Researcher: The target is a bacterial molybdopterin synthase sulfur carrier subunit, with this sequence: MADVVIPIEVAKSFCEGKTDHTVGGDNIRDLVKELCKLYPGIDVRLNQGLAVAIDGEIFQDWLLEEVGPSSQVNFIPAIEGG

The starting minibinder is: HLSEEEREFRREAARLLYKLRRIMRRLAAAFGVREEAREEVEEFLREFVRKARERGDPRKAYIETFNEFVRYLQSLNQ

Modelled complex:
């Protein structure tokens, strides 16, 4: 099970303000599928302008990145340009 | 005299400190609050060093500090 933190603006729109979730899966795609079962349509929103941090490592192209048990996952604004 | 374990701890903590400072600045920019967060970056880095020393686990301290900083940044956009 991974801990997933959703940006507050997304949580307000889809999750009644709940930012912290614990869901199962072996990669980010799995985690998003589980979230989408709970909150239909959230997958579309999560793919709009967001990056993912997994245990403090930031990924811009994150769908297939693997997660482990107790991984901490944060959806964050995309980090653009330098 | 430093043990090999103490030398490795110091090397890893130093590496993670440098990484954390760089990443926190990038995160603040991504959240659109670079100036608001500027002074807080150093406070979070001091807290990272303190936690890393107390626990002897710099990677765990890094992950915790990273997550706390993300939550701080989100609070500035509320």
């Amino acid at each position: 099970m991974a801990d997933v933190v959703i940006p507050i603006e997304v949580a307000k729109s889809f999750c009644e303000g709940k930012t912290d979730h614990t869901v199962g899966g072996d990669n980010i795609r799995d985690l998003v599928k589980e979230l989408c079962k709970l909150y239909p349509g959230i997958d579309v929103r999560l793919n709009q302008g967001l990056a993912v941090a997994i245990d403090g490592e930031i990924f811009q192209d994150w769908l297939l990145e693997e997660v482990g048990p107790s991984s901490q996952v944060n959806f964050i604004p995309a980090i653009e340009g330098g | 005299h430093l043990s090999e374990e103490e030398r490795e701890f110091r090397r890893e903590a130093a590496r993670l400190l440098y990484k954390l400072r760089r990443i926190m600045r990038r995160l603040a920019a991504a959240f659109g609050v670079r100036e608001e967060a500027r002074e807080e970056v150093e406070e979070f880095l001091r807290e990272f060093v303190r936690k890393a020393r107390e626990r002897g686990d710099p990677r765990k301290a890094y992950i915790e500090t990273f997550n706390e900083f993300v939550r701080y940044l989100q609070s500035l956009n509320q």

What is the site like?

Modeller: It is mostly strands and loops, with hydrophobic target residues such as Ile58, Ile76 and Ile79 alongside acidic Asp20, Asp55 and Glu57. All structures and binding effects here are computed predictions, not laboratory measurements.

Researcher: The first binder mutant is I23V+Y62H+Q74K. Ile23 packs against target Ile58, Tyr62 hydrogen-bonds to target Gly56's backbone, and Gln74 grazes the target around Pro7.

Modeller: Predicted affinity falls sharply. Val23 keeps its contact and Lys74 forms salt bridges with target Asp3 and Asp20, but His62 lacks the hydrogen bond. The binder shifts, gaining other contacts while its Ala30 and Phe31 lose their packing. New salt bridges apparently cannot offset those losses.

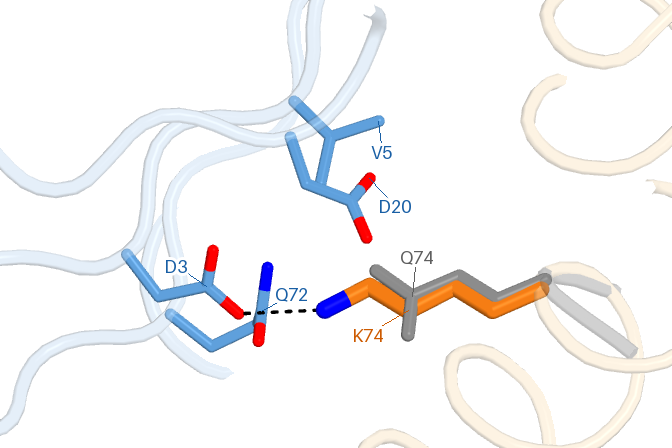
Q74K, old side chain gray and new orange, with target Asp3, Val5, Asp20 and Gln72 in blue. Dashes in these pictures mark polar contacts in a single prediction; the text goes by what most predictions agree on, which may be fewer bonds.

Researcher: Back on the starting design, what about K19E+F31Y+F66V? Lys19 pairs with target Glu57, Phe31 rests on target Ile76 and Pro77, and Phe66 covers target Ala53 and Gly56.

Modeller: It is strongly disfavored by the calculation, which finds no reliable binding arrangement. Glu19 may repel target Glu57, and valine may leave a gap.

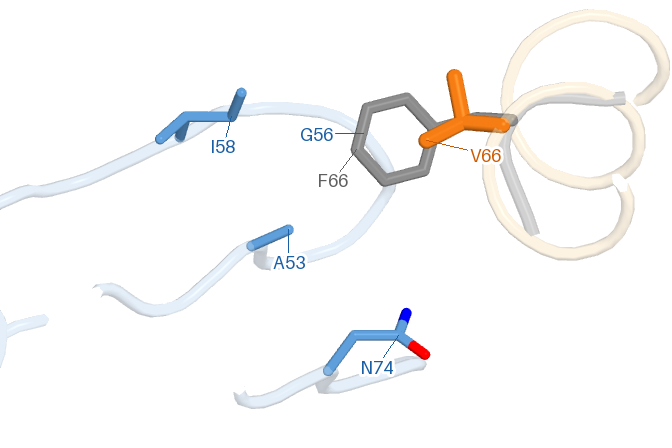
F66V overlaid near target Ala53, Gly56, Ile58 and Asn74.

Researcher: And R26K+R59Q+V70Q? Arg26 leans on target Ile79, Arg59 has no steady partner, and Val70 brushes target Asn74 and Ile76.

Modeller: The modelled interaction gets much weaker, and the binder's placement is uncertain. Polar glutamine may be unwelcome beside target Ile76.

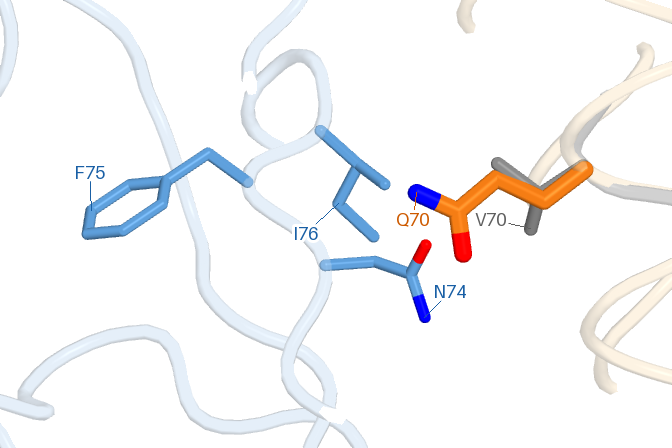
V70Q overlaid near target Asn74, Phe75 and Ile76.

Researcher: K19Q+N67G+Q74D changes Lys19, partner of target Glu57; Asn67, hydrogen-bonded to target Asn74; and the lightly touching Gln74.

Modeller: Predicted affinity is far lower, with no dependable pose. Glutamine cannot form the salt bridge, and glycine may loosen the helix.

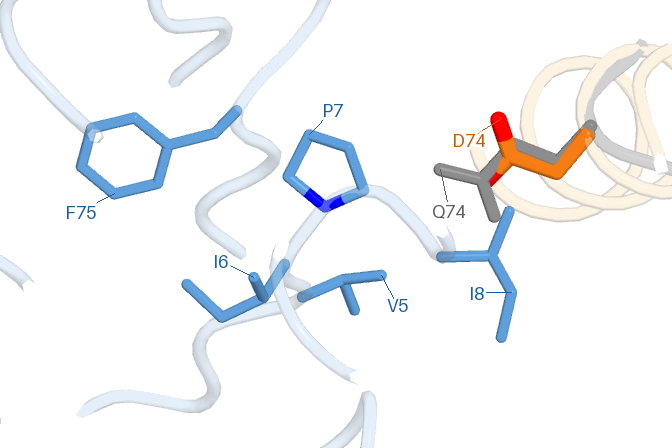
Q74D overlaid near target Ile6, Pro7 and Ile8.

Researcher: What of I23S+I63F+R71M? Ile23 and Ile63 contact target Ile58 and Asp55 respectively, while Arg71 forms a salt bridge with target Asp20.

Modeller: Predicted affinity falls steeply, and the binder finds no clear position. Removing both a hydrophobic side chain and a paired charge could explain it.

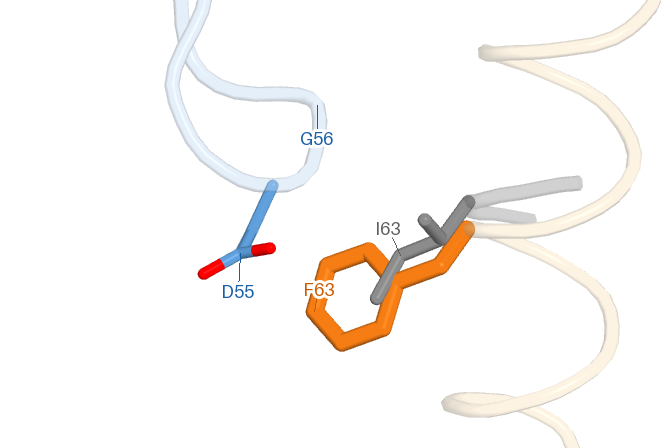
I63F with target Asp55 and Gly56.

Researcher: In K19R+A30M+Y62V, the original residues meet target Glu57, Ile79 and Gly56, in that order.

Modeller: The calculation heavily disfavors it and leaves the contacts unresolved. Valine lacks tyrosine's hydroxyl and reach, while methionine might crowd the target loop.

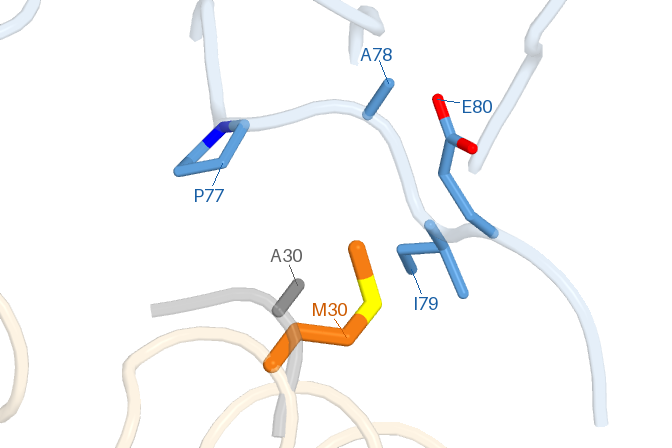
A30M overlaid near target Pro77, Ala78, Ile79 and Glu80.

Researcher: How about A30I+I63Y+F66Y? Ala30 sits against target Ile79, Ile63 against target Asp55, and Phe66 against target Ala53 and Gly56.

Modeller: The modelled interaction gets far weaker, without a trustworthy pose. All three side chains grow, perhaps beyond the available room.

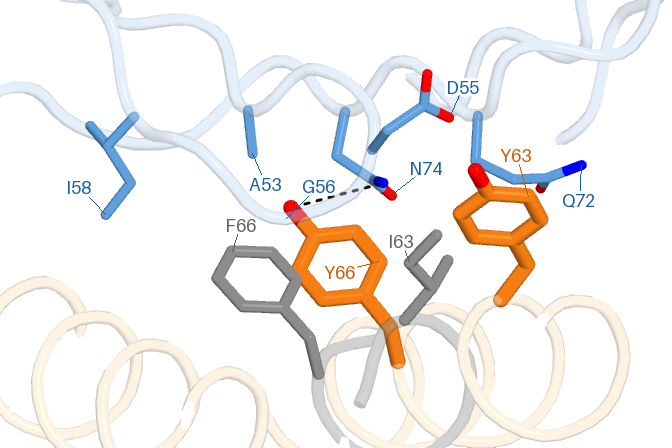
F66Y+I63Y with target Ala53, Asp55 and Gly56.

Researcher: I23L+Y62H+I63L alters the residues touching target Ile58, Gly56 and Asp55.

Modeller: Predicted affinity is much lower, and the geometry is uncertain. Leucine preserves hydrophobicity, so shape may matter, or histidine may again miss the backbone hydrogen bond.

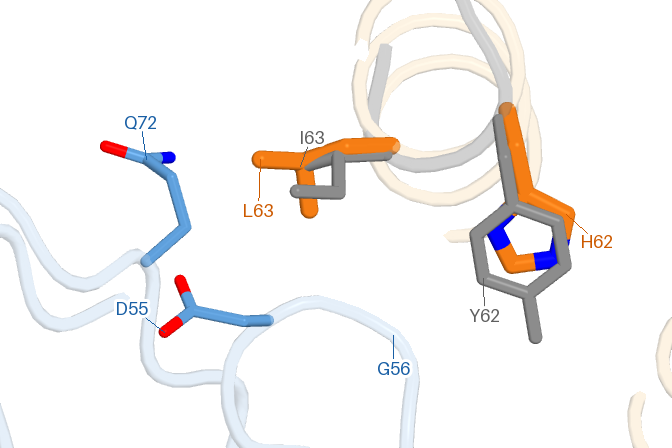
I63L+Y62H with target Asp55, Gly56 and Gln72.

Researcher: And I23L+Y62I+Q74H, at the contacts with target Ile58, Gly56 and, faintly, Pro7?

Modeller: It is strongly disfavored by the calculation, with no settled placement. Isoleucine's side chain cannot replace Tyr62's hydrogen bond, which plausibly contributes.

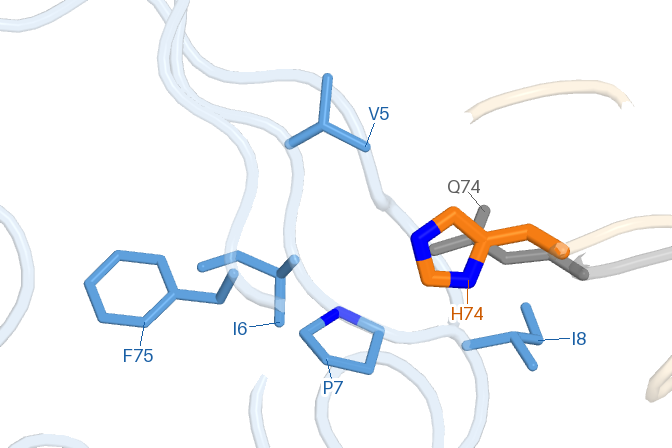
Q74H overlaid near target Ile6, Pro7 and Ile8.

Researcher: A30V+Y62W+Q74F replaces residues lying against target Ile79, Gly56 and, loosely, Pro7.

Modeller: Predicted affinity falls a long way, and no convincing complex emerges. Tryptophan is aromatic but may not fit where tyrosine does, though the other enlargements could also interfere.

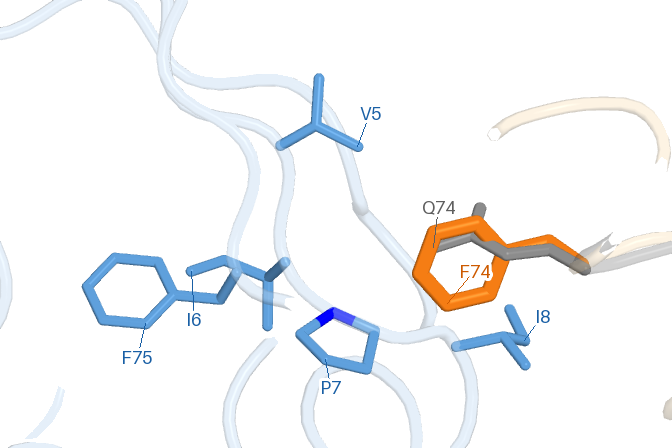
Q74F overlaid near target Ile6, Pro7 and Ile8.

Researcher: What about L27A+F31R+R71Y? Leu27 touches target Ile58, Phe31 target Ile76 and Pro77, and Arg71 target Asp20.

Modeller: The modelled interaction gets much weaker, leaving the pose in doubt. Likely costs include less packing, a charge against a hydrophobic patch and a missing salt bridge.

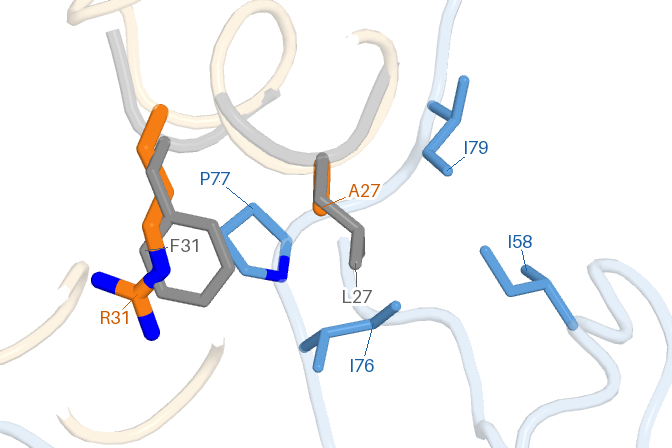
F31R+L27A overlaid near target Ile58, Ile76, Pro77 and Ile79.

Researcher: And Y18A+N67T+N77L? Asn67 hydrogen-bonds to target Asn74, while Tyr18 and Asn77 have no steady target contact.

Modeller: Predicted affinity rises sharply, making this the running best. Thr67 keeps the hydrogen bond and adds packing against target Gln72, perhaps through its methyl group. Binder Leu27 now reaches target Ile76, and binder Gln74 bonds to target Ile8's backbone. Ala18 and Leu77 stay off the target, but could contribute indirectly.

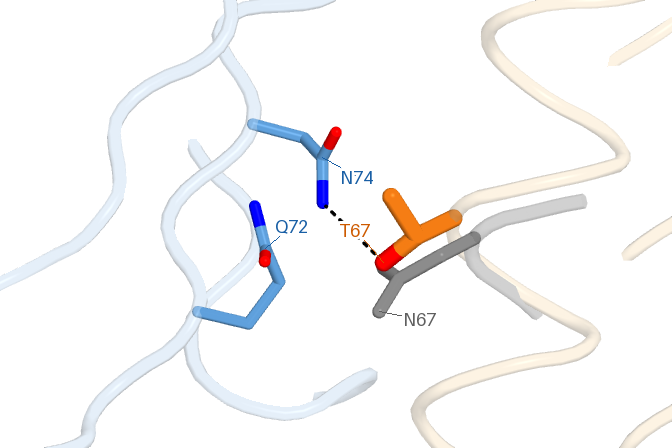
N67T with target Gln72 and Asn74.

Researcher: On that background, what does R26Y+Y62P+R71W do? The old residues contact target Ile79, Gly56 and Asp20.

Modeller: Predicted affinity is far lower, with no credible pose. Proline probably disturbs the helix, and tryptophan cannot supply a salt bridge.

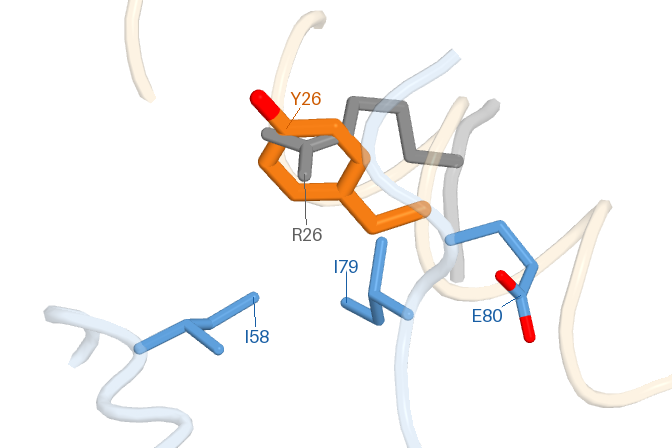
R26Y overlaid near target Ile58, Ile79 and Glu80.

Researcher: Consider A30S+F66Y+Q74E. Ala30 now only skims the target near Ile79, Phe66 covers target Ala53, Gly56 and Ile58, and Gln74 bonds to target Ile8.

Modeller: The calculation strongly disfavors it and cannot place the binder reliably. Burying tyrosine's hydroxyl may be costly, as may another negative charge near an acidic surface.

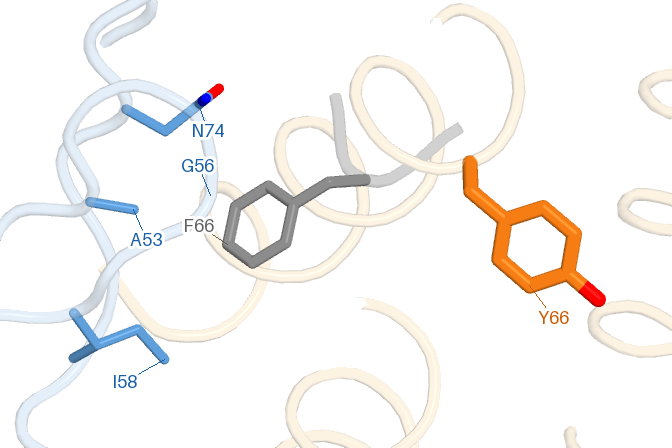
F66Y overlaid near target Ala53, Gly56, Ile58 and Asn74.

Researcher: E5S+M24L+R25K changes three first-helix residues without steady target contacts.

Modeller: Predicted affinity is essentially unchanged, so the running best stays. The replacements also lack steady contacts, which probably explains the tolerance.

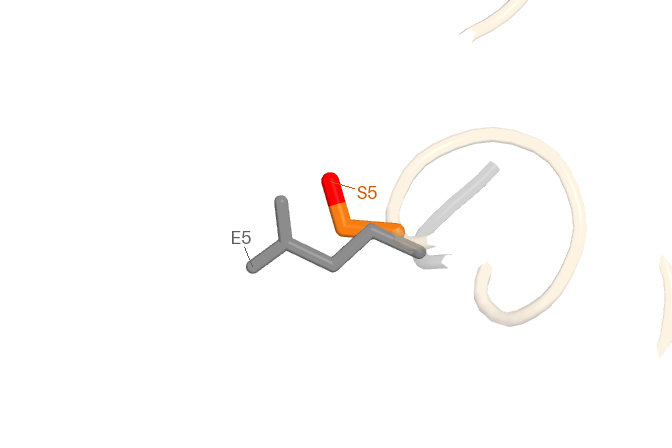
E5S, with no target residue close enough to draw.

Researcher: What of F31L+F66W+R71M? Phe31 meets target Ile76 and Pro77, Phe66 the patch around target Ala53, and Arg71 target Asp20.

Modeller: The modelled interaction gets far weaker, with no clear arrangement. Resizing both phenylalanines may spoil their fit, while methionine removes a charge.

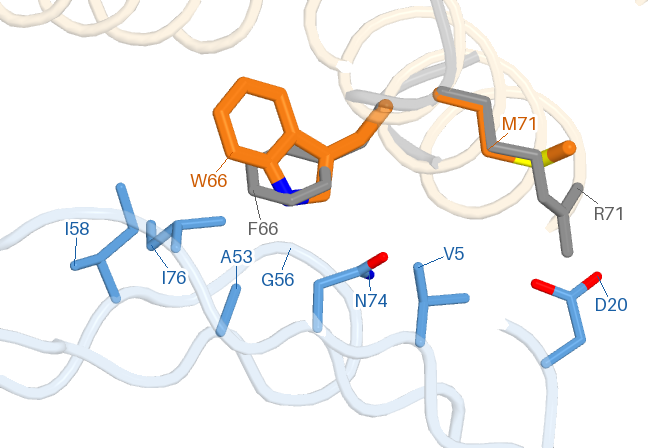
F66W+R71M overlaid near target Asp20, Ala53, Gly56 and Ile58.

Researcher: And F31Y+F66I+R71E, at those same contacts?

Modeller: Predicted affinity falls steeply, and placement is again uncertain. Glu71 may repel target Asp20, and isoleucine lacks phenylalanine's broad face.

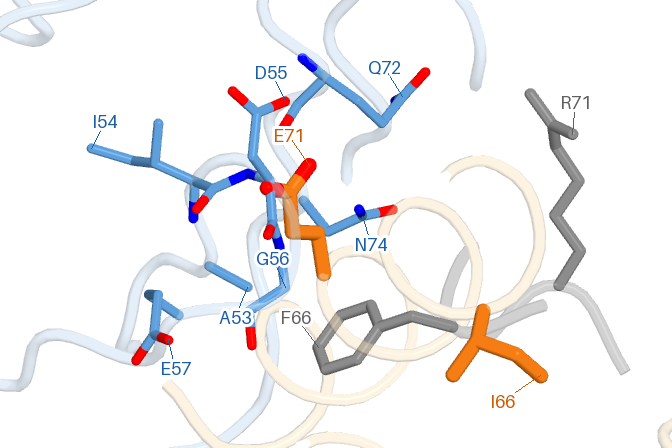
F66I+R71E overlaid near target Ala53, Gly56, Gln72 and Asn74.

Researcher: In E4M+E6A+R71K, neither glutamate steadily touches the target, and Arg71 pairs with target Asp20.

Modeller: This mutant is favored by the calculation and becomes the running best. Lys71 keeps the salt bridge and packs against target Val5. Binder Phe66 gains contact with target Asn74, while binder Arg26 leaves target Ile79. The added packing may help, though Met4 and Ala6, still off the interface, could matter too.

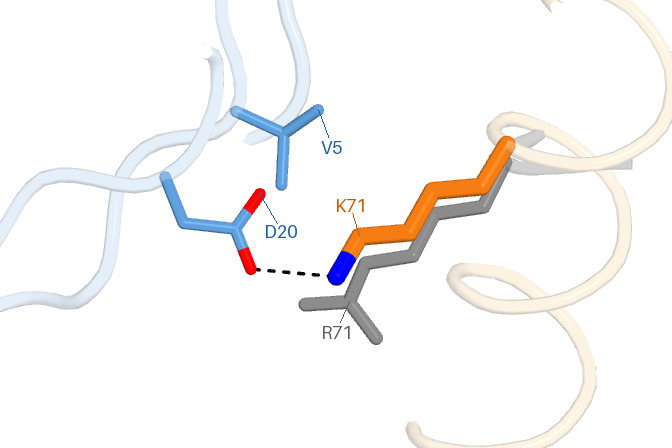
R71K with target Val5 and Asp20.

Researcher: From there, what about D57S+K71R+Q74N? Binder Asp57 lies in a loop without steady target contact, Lys71 meets target Val5 and Asp20, and Gln74 touches target Pro7 and bonds to target Ile8.

Modeller: Predicted affinity is higher, and these substitutions are kept. Binder Asn74 hydrogen-bonds to the backbone of target Ile6 and Ile8 and packs against target Pro7 and Ile8. Arg71 retains the salt bridge, and binder Val70 settles against target Asn74. The shorter amide may suit that backbone better, although no mutant isolates it.

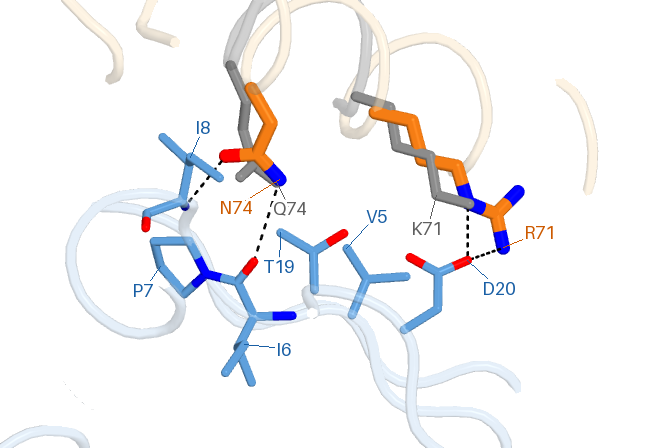
Q74N+K71R with target Ile6, Pro7, Ile8 and Asp20.

Researcher: Which design is best overall?

Modeller: That one, with predicted affinity far higher than at the start. It carries E4M+E6A+Y18A+D57S+N67T+Q74N+N77L: HLSMEAREFRREAARLLAKLRRIMRRLAAAFGVREEAREEVEEFLREFVRKARERGSPRKAYIETFTEFVRYLNSLLQ

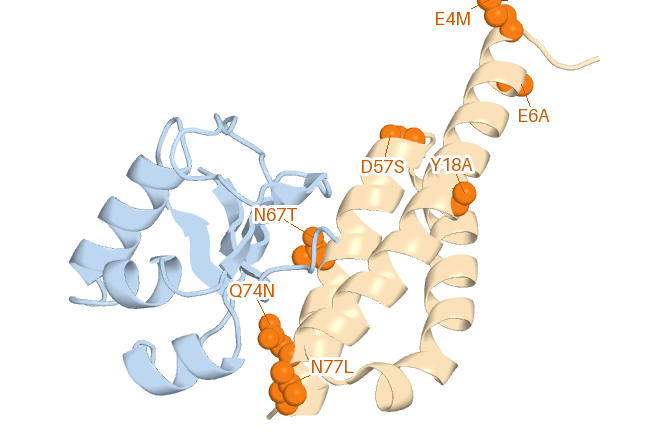
The final complex, target pale blue and binder pale orange, with side chains that differ from the start as orange spheres.

Researcher: What does this target want from a binder?

Modeller: The predictions favor two helices combining hydrophobic packing with well-placed polar groups. On the binder's first helix, hydrophobic Ile23, Leu27 and Phe31 cover target Ile58, Ile76 and Pro77. On its third, Phe66 lays a nonpolar ring over target Ala53 and Gly56, Ile63 packs against target Asp55, and Tyr62 hydrogen-bonds to target Gly56's backbone.

They also favor positive charges at binder positions 19 and 71, facing target Glu57 and Asp20; either lysine or arginine serves at 71. Compact hydrogen-bonding residues, threonine at 67 and asparagine at 74, complete the best modelled interface.

Mutants replacing the binder's Phe31, Tyr62 or Phe66, removing either positive charge, or enlarging its Ala30 are all disfavored by the calculation, so those changes look best avoided. Because substitutions come in threes, each individual preference remains an inference.